Scientist: An arginine on a target loop meets two binder aspartates, near a target strand that pairs with a binder strand. The target is a peptidase S24/S26A/S26B/S26C domain-containing protein from Gammaproteobacteria, and its partner is a 73-residue minibinder.

The target sequence is: MSTGDFHDGSACSELEPFALQVLGDSMEPEFPDGCIVIIEPARSCRHGMYIMCLVEDTRWFRQYLNDEHGERLVALNDLYPEIPLEGLDWKVEGIITQRTLLRHQSPTGRRHSKHYEYPEQP

The starting binder is: SVMDMIRFASRKLREKGFKDVRIRPVGKYFRVTMFDPDGLFVRMYVPMRPGMTKQDLLDTILVFYDIFYDWMQ

Folding the sequences together gives this model.
Amino acid sequence: MSTGDFHDGSACSELEPFALQVLGDSMEPEFPDGCIVIIEPARSCRHGMYIMCLVEDTRWFRQYLNDEHGERLVALNDLYPEIPLEGLDWKVEGIITQRTLLRHQSPTGRRHSKHYEYPEQP
Amino acid sequence: SVMDMIRFASRKLREKGFKDVRIRPVGKYFRVTMFDPDGLFVRMYVPMRPGMTKQDLLDTILVFYDIFYDWMQ
């Protein structure tokens, strides 16, 4: 029962941004467990972007890197191994454009949002 | 139960004016789609957590909606 690449985003809804609460600590400290991210669907990504992607039918929330060391996904928590993408069947599903810290996660005790603009690389 | 949580949250959201409320389990998440009273389409993924009550689900959906609404402005 694998419907990962077909149906968590039907053709009509694949262009719509959505909200998702992060599970786990793999992207700490920037994306702590329980924070809310806004994801904009995308078919491509660039070095340094935080993305949602499908790798061999498994979804990942990671940072995408593409440099002299090759294409790979990295967790911001260095206790997690990186995932080299060479030779794997993978695709980007979305780019994280906002992270919201809930009140208990915020240093000020208030809900706090950060936007990610991802400047063009020269 | 999961179905009780879905029925409760859906009913409460409809009472608040949300339209076409659909809540389905997908993996470790509740996938929620709906339109707000002004016609804004909303999609969100709320984790299923141990011990989560039906009120917890509703409260979380409303927090996500507020965050999403603010982002859209």

Colleague: Every structure and binding effect we discuss is a computed prediction, not a measurement. Each variant mutates the best design so far and is compared with it.

Scientist: Binder Tyr45, on strand 3, lies against target Phe18 and Leu20 and pairs its backbone with Ala19 and Gln21. Would you expect Tyr45 to Gln to loosen the hold?

Colleague: Yes, the predicted hold loosens greatly. Glutamine still touches target Phe18 and Leu20, but the backbone bond to Gln21 goes. A flexible polar side chain probably covers this hydrophobic patch poorly.

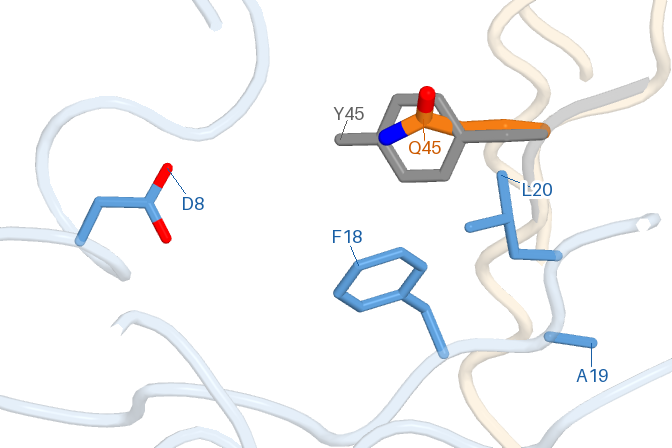
Tyr45 to Gln, with the old side chain gray, the new one orange, and target residues including Phe18 and Leu20 blue. Throughout, dashed lines are the polar contacts of just the one model drawn; a bond that most other predictions lack is treated as absent in the text.

Scientist: Binder Tyr29, on strand 2, touches target Leu20 and Leu23 and hydrogen-bonds to the Gln21 backbone. With Tyr29 to Gln, would the binder hold more firmly?

Colleague: No, less firmly, by prediction. Glutamine only grazes target Leu20. Binder Lys28 also leaves target Leu23, and binder Tyr45 loses its backbone bond to Gln21, so the ring may steady its neighbours.

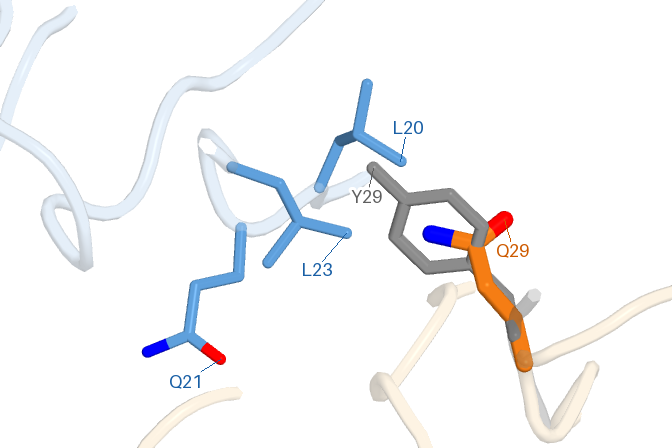
Tyr29 to Gln beside target Leu20, Gln21 and Leu23.

Scientist: Does Tyr45 to Trp, enlarging the ring over target Phe18 and Leu20, weaken the interaction?

Colleague: Yes, the modelled interaction weakens sharply. Tryptophan keeps those contacts and the backbone pairing, while binder Asp66 loses its salt bridge to target Arg111. The larger ring may shift the binder, but the local contacts don't explain so large a loss.

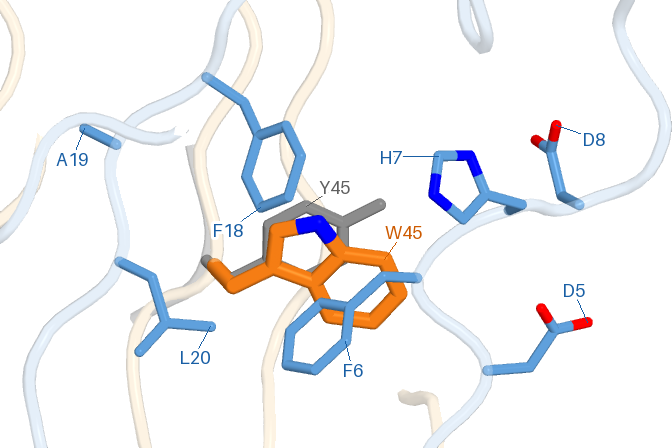
Tyr45 to Trp with target Phe6, Phe18, Ala19 and Leu20.

Scientist: Binder Asp70, on helix 2, also forms a salt bridge with target Arg111. Does Asp70 to Ser improve binding, or is it a liability?

Colleague: It's a major predicted liability. Serine makes no lasting target contact, and binder Tyr29, Arg43 and Trp71 lose contacts with target Leu20, Glu16 and Glu40, respectively. Short and uncharged, serine probably cannot anchor the helix to the arginine.

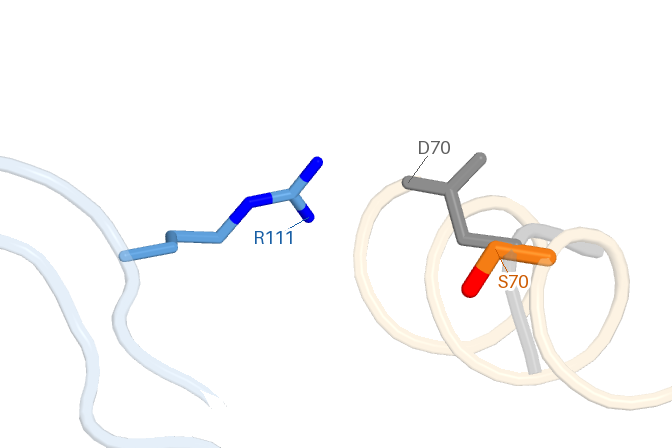
Asp70 to Ser and target Arg111.

Scientist: Is Tyr29 to Glu, replacing the ring against target Leu20 and Leu23, expected to enhance or reduce affinity?

Colleague: It's expected to reduce it. Glutamate finds no stable partner. Binder Trp71 gains a hydrogen bond to target Thr97, but binder Lys28, Tyr45 and Asp70 lose their respective links to target Leu23, Gln21 and Arg111. A charge seems a poor match for the leucines.

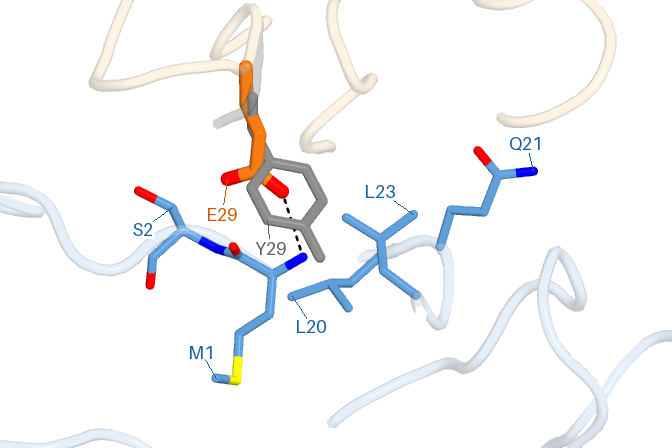
Tyr29 to Glu with target Leu20, Gln21 and Leu23.

Scientist: Binder Phe64, on helix 2, rests against target Leu20, Gln21 and Ile36. Would you expect Phe64 to Tyr to loosen the hold?

Colleague: Yes, the computed hold is far looser. Tyrosine hydrogen-bonds to target Gln21 and keeps Ile36 but loses Leu20, and binder Arg43 loses its bond to target Ser13. The new bond may not repay the cost of fitting a hydroxyl into a largely nonpolar spot.

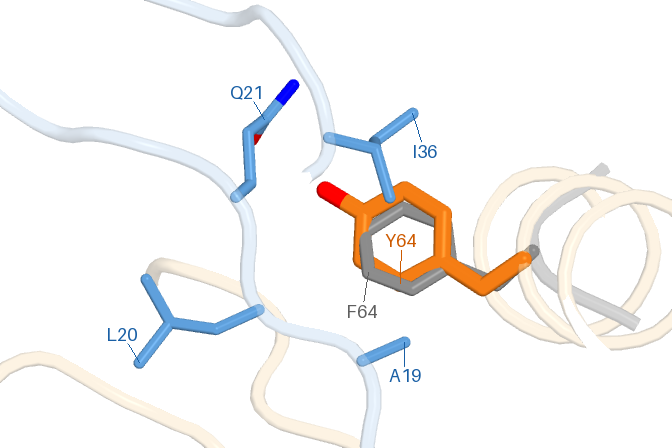
Phe64 to Tyr among target Ala19, Leu20, Gln21 and Ile36.

Scientist: With Asp70 to Glu, lengthening the acid that pairs with target Arg111, would the binder hold more firmly?

Colleague: No, it's predicted to hold about as firmly, so aspartate stays. Glutamate preserves the salt bridge. Set beside serine, this suggests that charge matters more here than exact length.

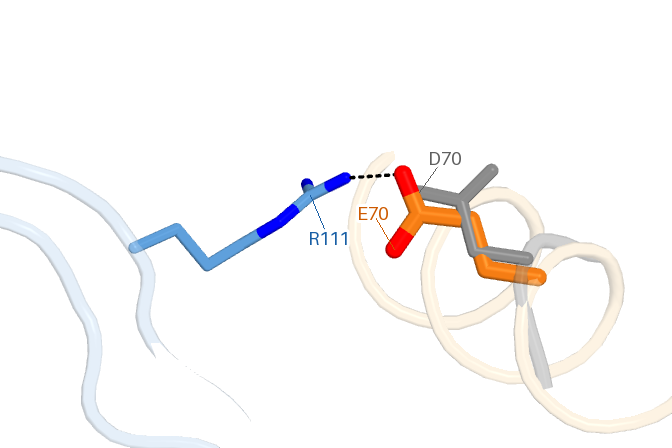
Asp70 to Glu and target Arg111.

Scientist: Binder Val63, on helix 2, only brushes target Leu102 and Arg111. Does Val63 to Trp weaken the interaction?

Colleague: Yes, the predicted interaction is much weaker. The binder can't be placed reliably, so its new contacts are unknown. Crowding by the bulky ring is plausible, but only a guess.

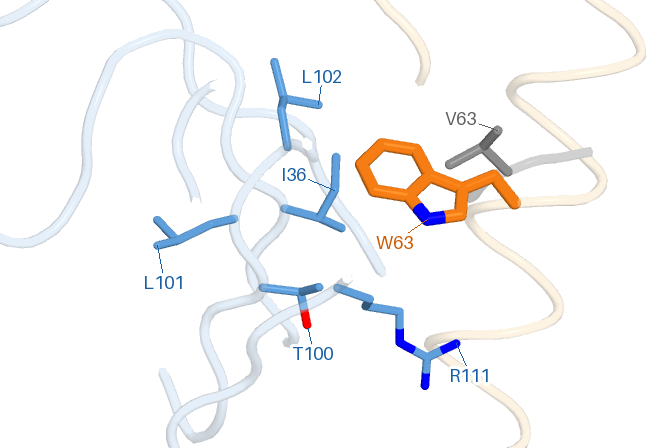
Val63 to Trp with target Ile36, Thr100, Leu102 and Arg111.

Scientist: Binder Arg43, on strand 3, hydrogen-bonds to the backbones of target Ser13 and Glu16, touches Phe18 and pairs with Ala19. Does Arg43 to Val improve binding, or is it a liability?

Colleague: It improves predicted binding, making this the best design so far. Valine gives up the side-chain hydrogen bonds but keeps target Phe18 and Ala19. Binder Tyr29 now reaches target Phe6, and binder Tyr45 touches and hydrogen-bonds to target Glu14. Valine's branched shape favors strands, and its smaller size may let the target loop settle closer.

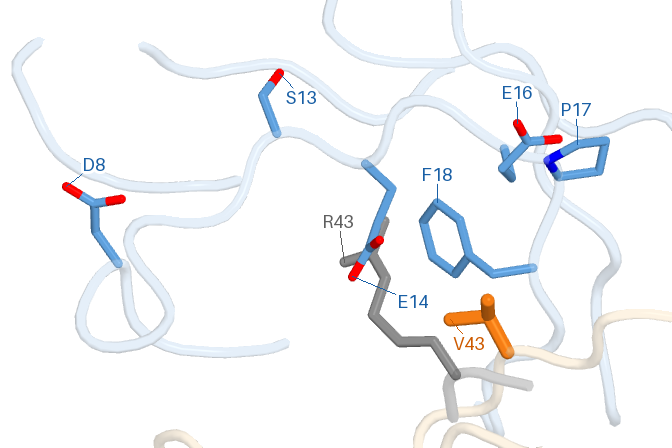
Arg43 to Val with target Ser13, Glu14, Glu16 and Phe18.

Scientist: Binder Trp71, on helix 2, lies against target Pro17, Ile38, Glu40 and Gln98. Is Trp71 to Tyr expected to enhance or reduce affinity?

Colleague: It's expected to enhance it, and the mutation is carried forward with Val43. Tyrosine keeps target Ile38, Glu40 and Gln98 and adds hydrogen bonds to Glu40 and Thr97, while binder Met72 takes over target Pro17. A ring tipped with a hydroxyl seems to suit this partly polar surface.

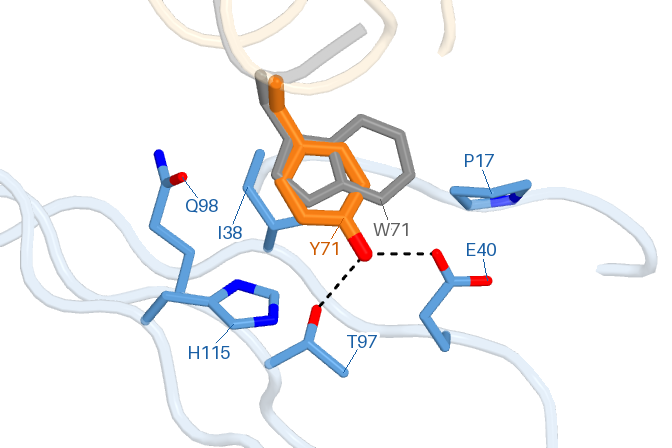
Trp71 to Tyr among target Pro17, Ile38, Glu40, Thr97 and Gln98.

Scientist: Binder Gly27 sits in a loop without any persistent target contact. Would you expect Gly27 to Trp to loosen the hold?

Colleague: No, the modelled hold is essentially unchanged, and glycine stays. Tryptophan reaches target Asp5, Phe6 and His7, and binder Val26 meets target Ala11, but binder Arg49 loses a hydrogen bond to target Gln21. Contacts near the target's possibly mobile N-terminus may be worth little.

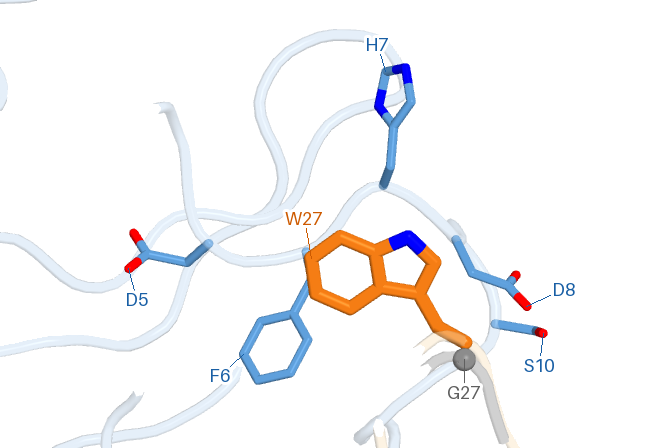
Gly27 to Trp beside target Asp5, Phe6 and His7.

Scientist: Binder Tyr45 now touches target Ala11, Glu14, Phe18 and Leu20, with a hydrogen bond to Glu14. With Tyr45 to Phe, would the binder hold more firmly?

Colleague: No, about as firmly in the prediction, so tyrosine remains. Phenylalanine loses target Ala11 and Glu14 but retains Phe18, Leu20 and the backbone pairing. Given glutamine and tryptophan, the six-membered ring appears to be what counts.

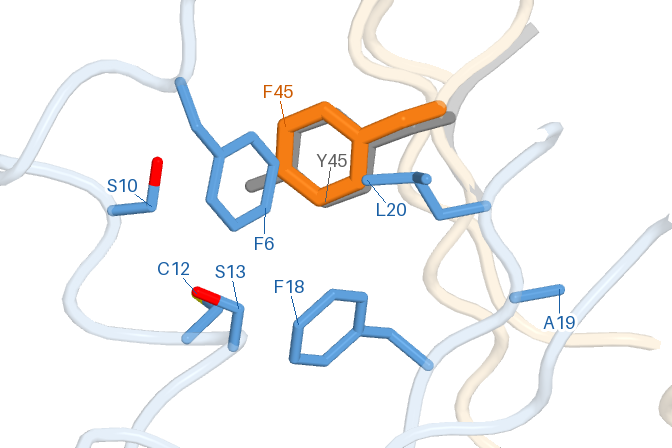
Tyr45 to Phe with target Phe6, Phe18, Ala19 and Leu20.

Scientist: Binder Phe64 currently contacts target Gln21 and Ile36. Does Phe64 to Ile weaken the interaction?

Colleague: No, the predicted interaction tightens, and Ile64 joins the best design so far. Isoleucine touches just target Ile36, while binder Arg49 gains a hydrogen bond to the target's Val22 backbone and a salt bridge with Asp33. Binder Tyr29 loses target Gln21 and Leu23, and binder Phe41 loses target Glu16. A smaller nonpolar side chain may let the binder seat itself better.

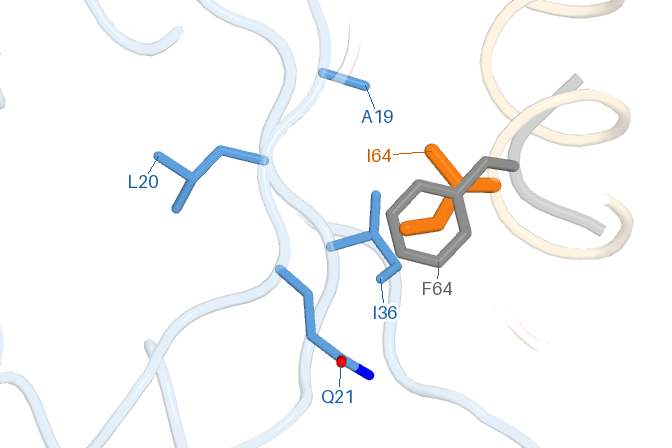
Phe64 to Ile among target Ala19, Leu20, Gln21 and Ile36.

Scientist: Binder Phe68, on helix 2, leans on target Pro17 and Phe18. Does Phe68 to Leu improve binding, or is it a liability?

Colleague: Neither; it's computed to be neutral and isn't kept. Leucine touches target Phe18, Ala19 and Ile38. Binder Tyr29 regains its bond to target Gln21, while binder Met72 loses target Pro17. Either hydrophobic side chain seems able to fill this space.

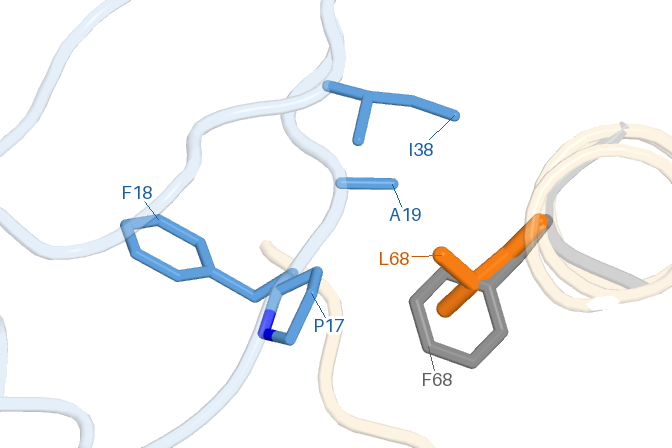
Phe68 to Leu with target Pro17, Phe18, Ala19 and Ile38.

Scientist: Is Val63 to Glu, where valine skims target Leu102 and Arg111, expected to enhance or reduce affinity?

Colleague: It's expected to do neither, so valine stays. Glutamate rests against target Leu102 without forming a salt bridge to Arg111. Its flexible chain probably fits where tryptophan's bulk doesn't, while adding little.

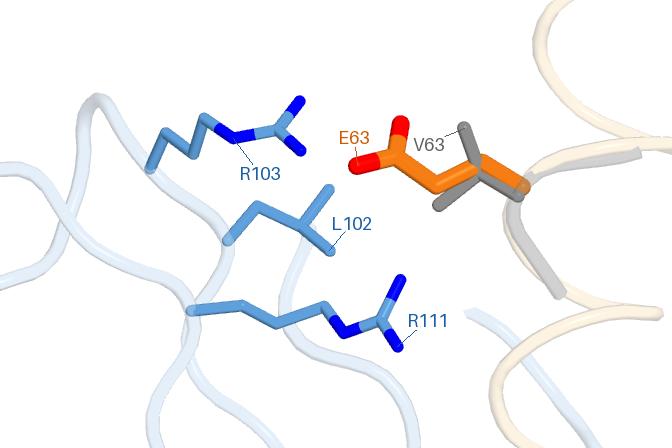
Val63 to Glu near target Leu102, Arg103 and Arg111.

Scientist: With Ile64 in the binder, Tyr45 still hydrogen-bonds to target Glu14 and covers Phe18 and Leu20. Would you expect Tyr45 to Phe to loosen the hold in this setting?

Colleague: No, the predicted hold is about the same, and tyrosine is retained. Phenylalanine keeps the hydrophobic contacts and backbone pairing without the bond to target Glu14, again suggesting that the hydroxyl is dispensable.

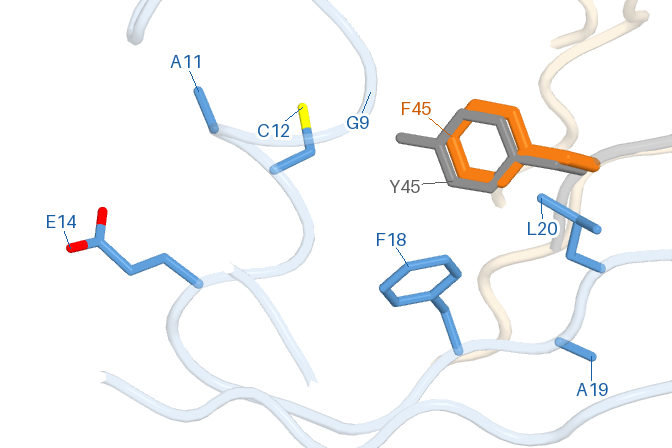
Tyr45 to Phe with target Glu14, Phe18, Ala19 and Leu20.

Scientist: Binder Val26, on strand 1, touches target Asp8. With Val26 to Lys, would the binder hold more firmly?

Colleague: No, about as firmly as before in the model, so valine remains. Lysine lies against target Ala11 instead of pairing with Asp8, and binder Tyr29 regains target Leu23. Opposite charges nearby don't guarantee a salt bridge, perhaps because water satisfies both.

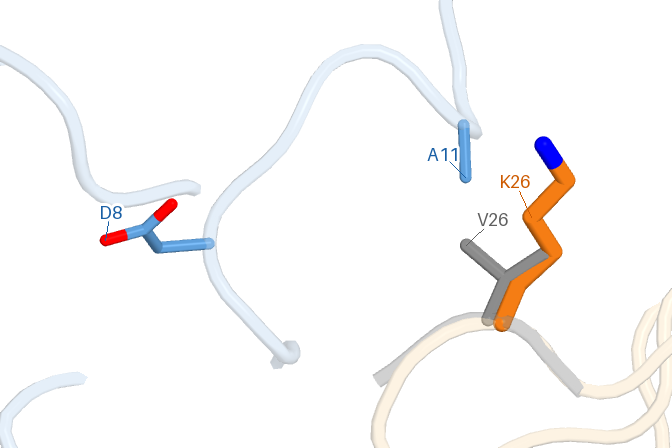
Val26 to Lys beside target Asp8 and Ala11.

Scientist: Which design is best overall?

Colleague: The one combining Arg43 to Val, Trp71 to Tyr and Phe64 to Ile. It's predicted to bind far better than the start, with a confidently modelled interface.

Its sequence is: SVMDMIRFASRKLREKGFKDVRIRPVGKYFRVTMFDPDGLFVVMYVPMRPGMTKQDLLDTILVIYDIFYDYMQ

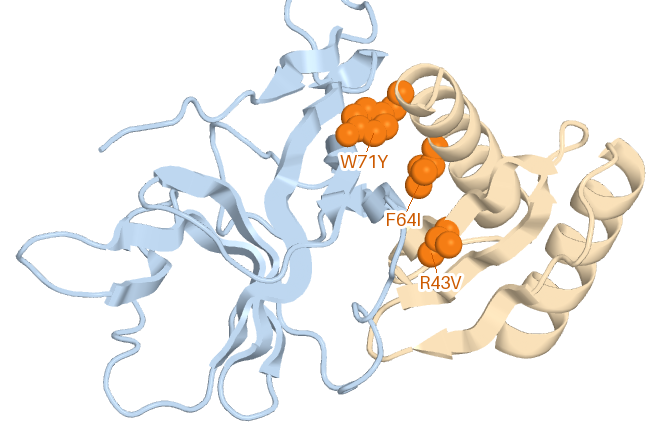
The whole final complex, with the target pale blue, the binder pale orange, and side chains that differ from the start as orange spheres.

Scientist: So what does this target want from a binder?

Colleague: The predictions favor a binder strand that pairs with the backbone of target Ala19 and Gln21. On it, they prefer compact valine to arginine at position 43, and tyrosine or phenylalanine at 45 to cover target Phe18 and Leu20, supported by binder Tyr29.

Along the binder's helix 2, they favor nonpolar isoleucine at 64 against target Ile36, phenylalanine or leucine at 68, either acid at 70 for target Arg111, and tyrosine at 71 to bond with target Glu40 and Thr97. Binder Asp66 and Ile67 also meet that arginine, though no variant tests them.

They argue against glutamine or glutamate at binder position 29, glutamine at 45, tryptophan at 45 or 63, tyrosine at 64, and removing the charge at 70. Extra contacts with the target's N-terminal loop bring no clear predicted gain by themselves, so fit along the paired strand and the helix comes first.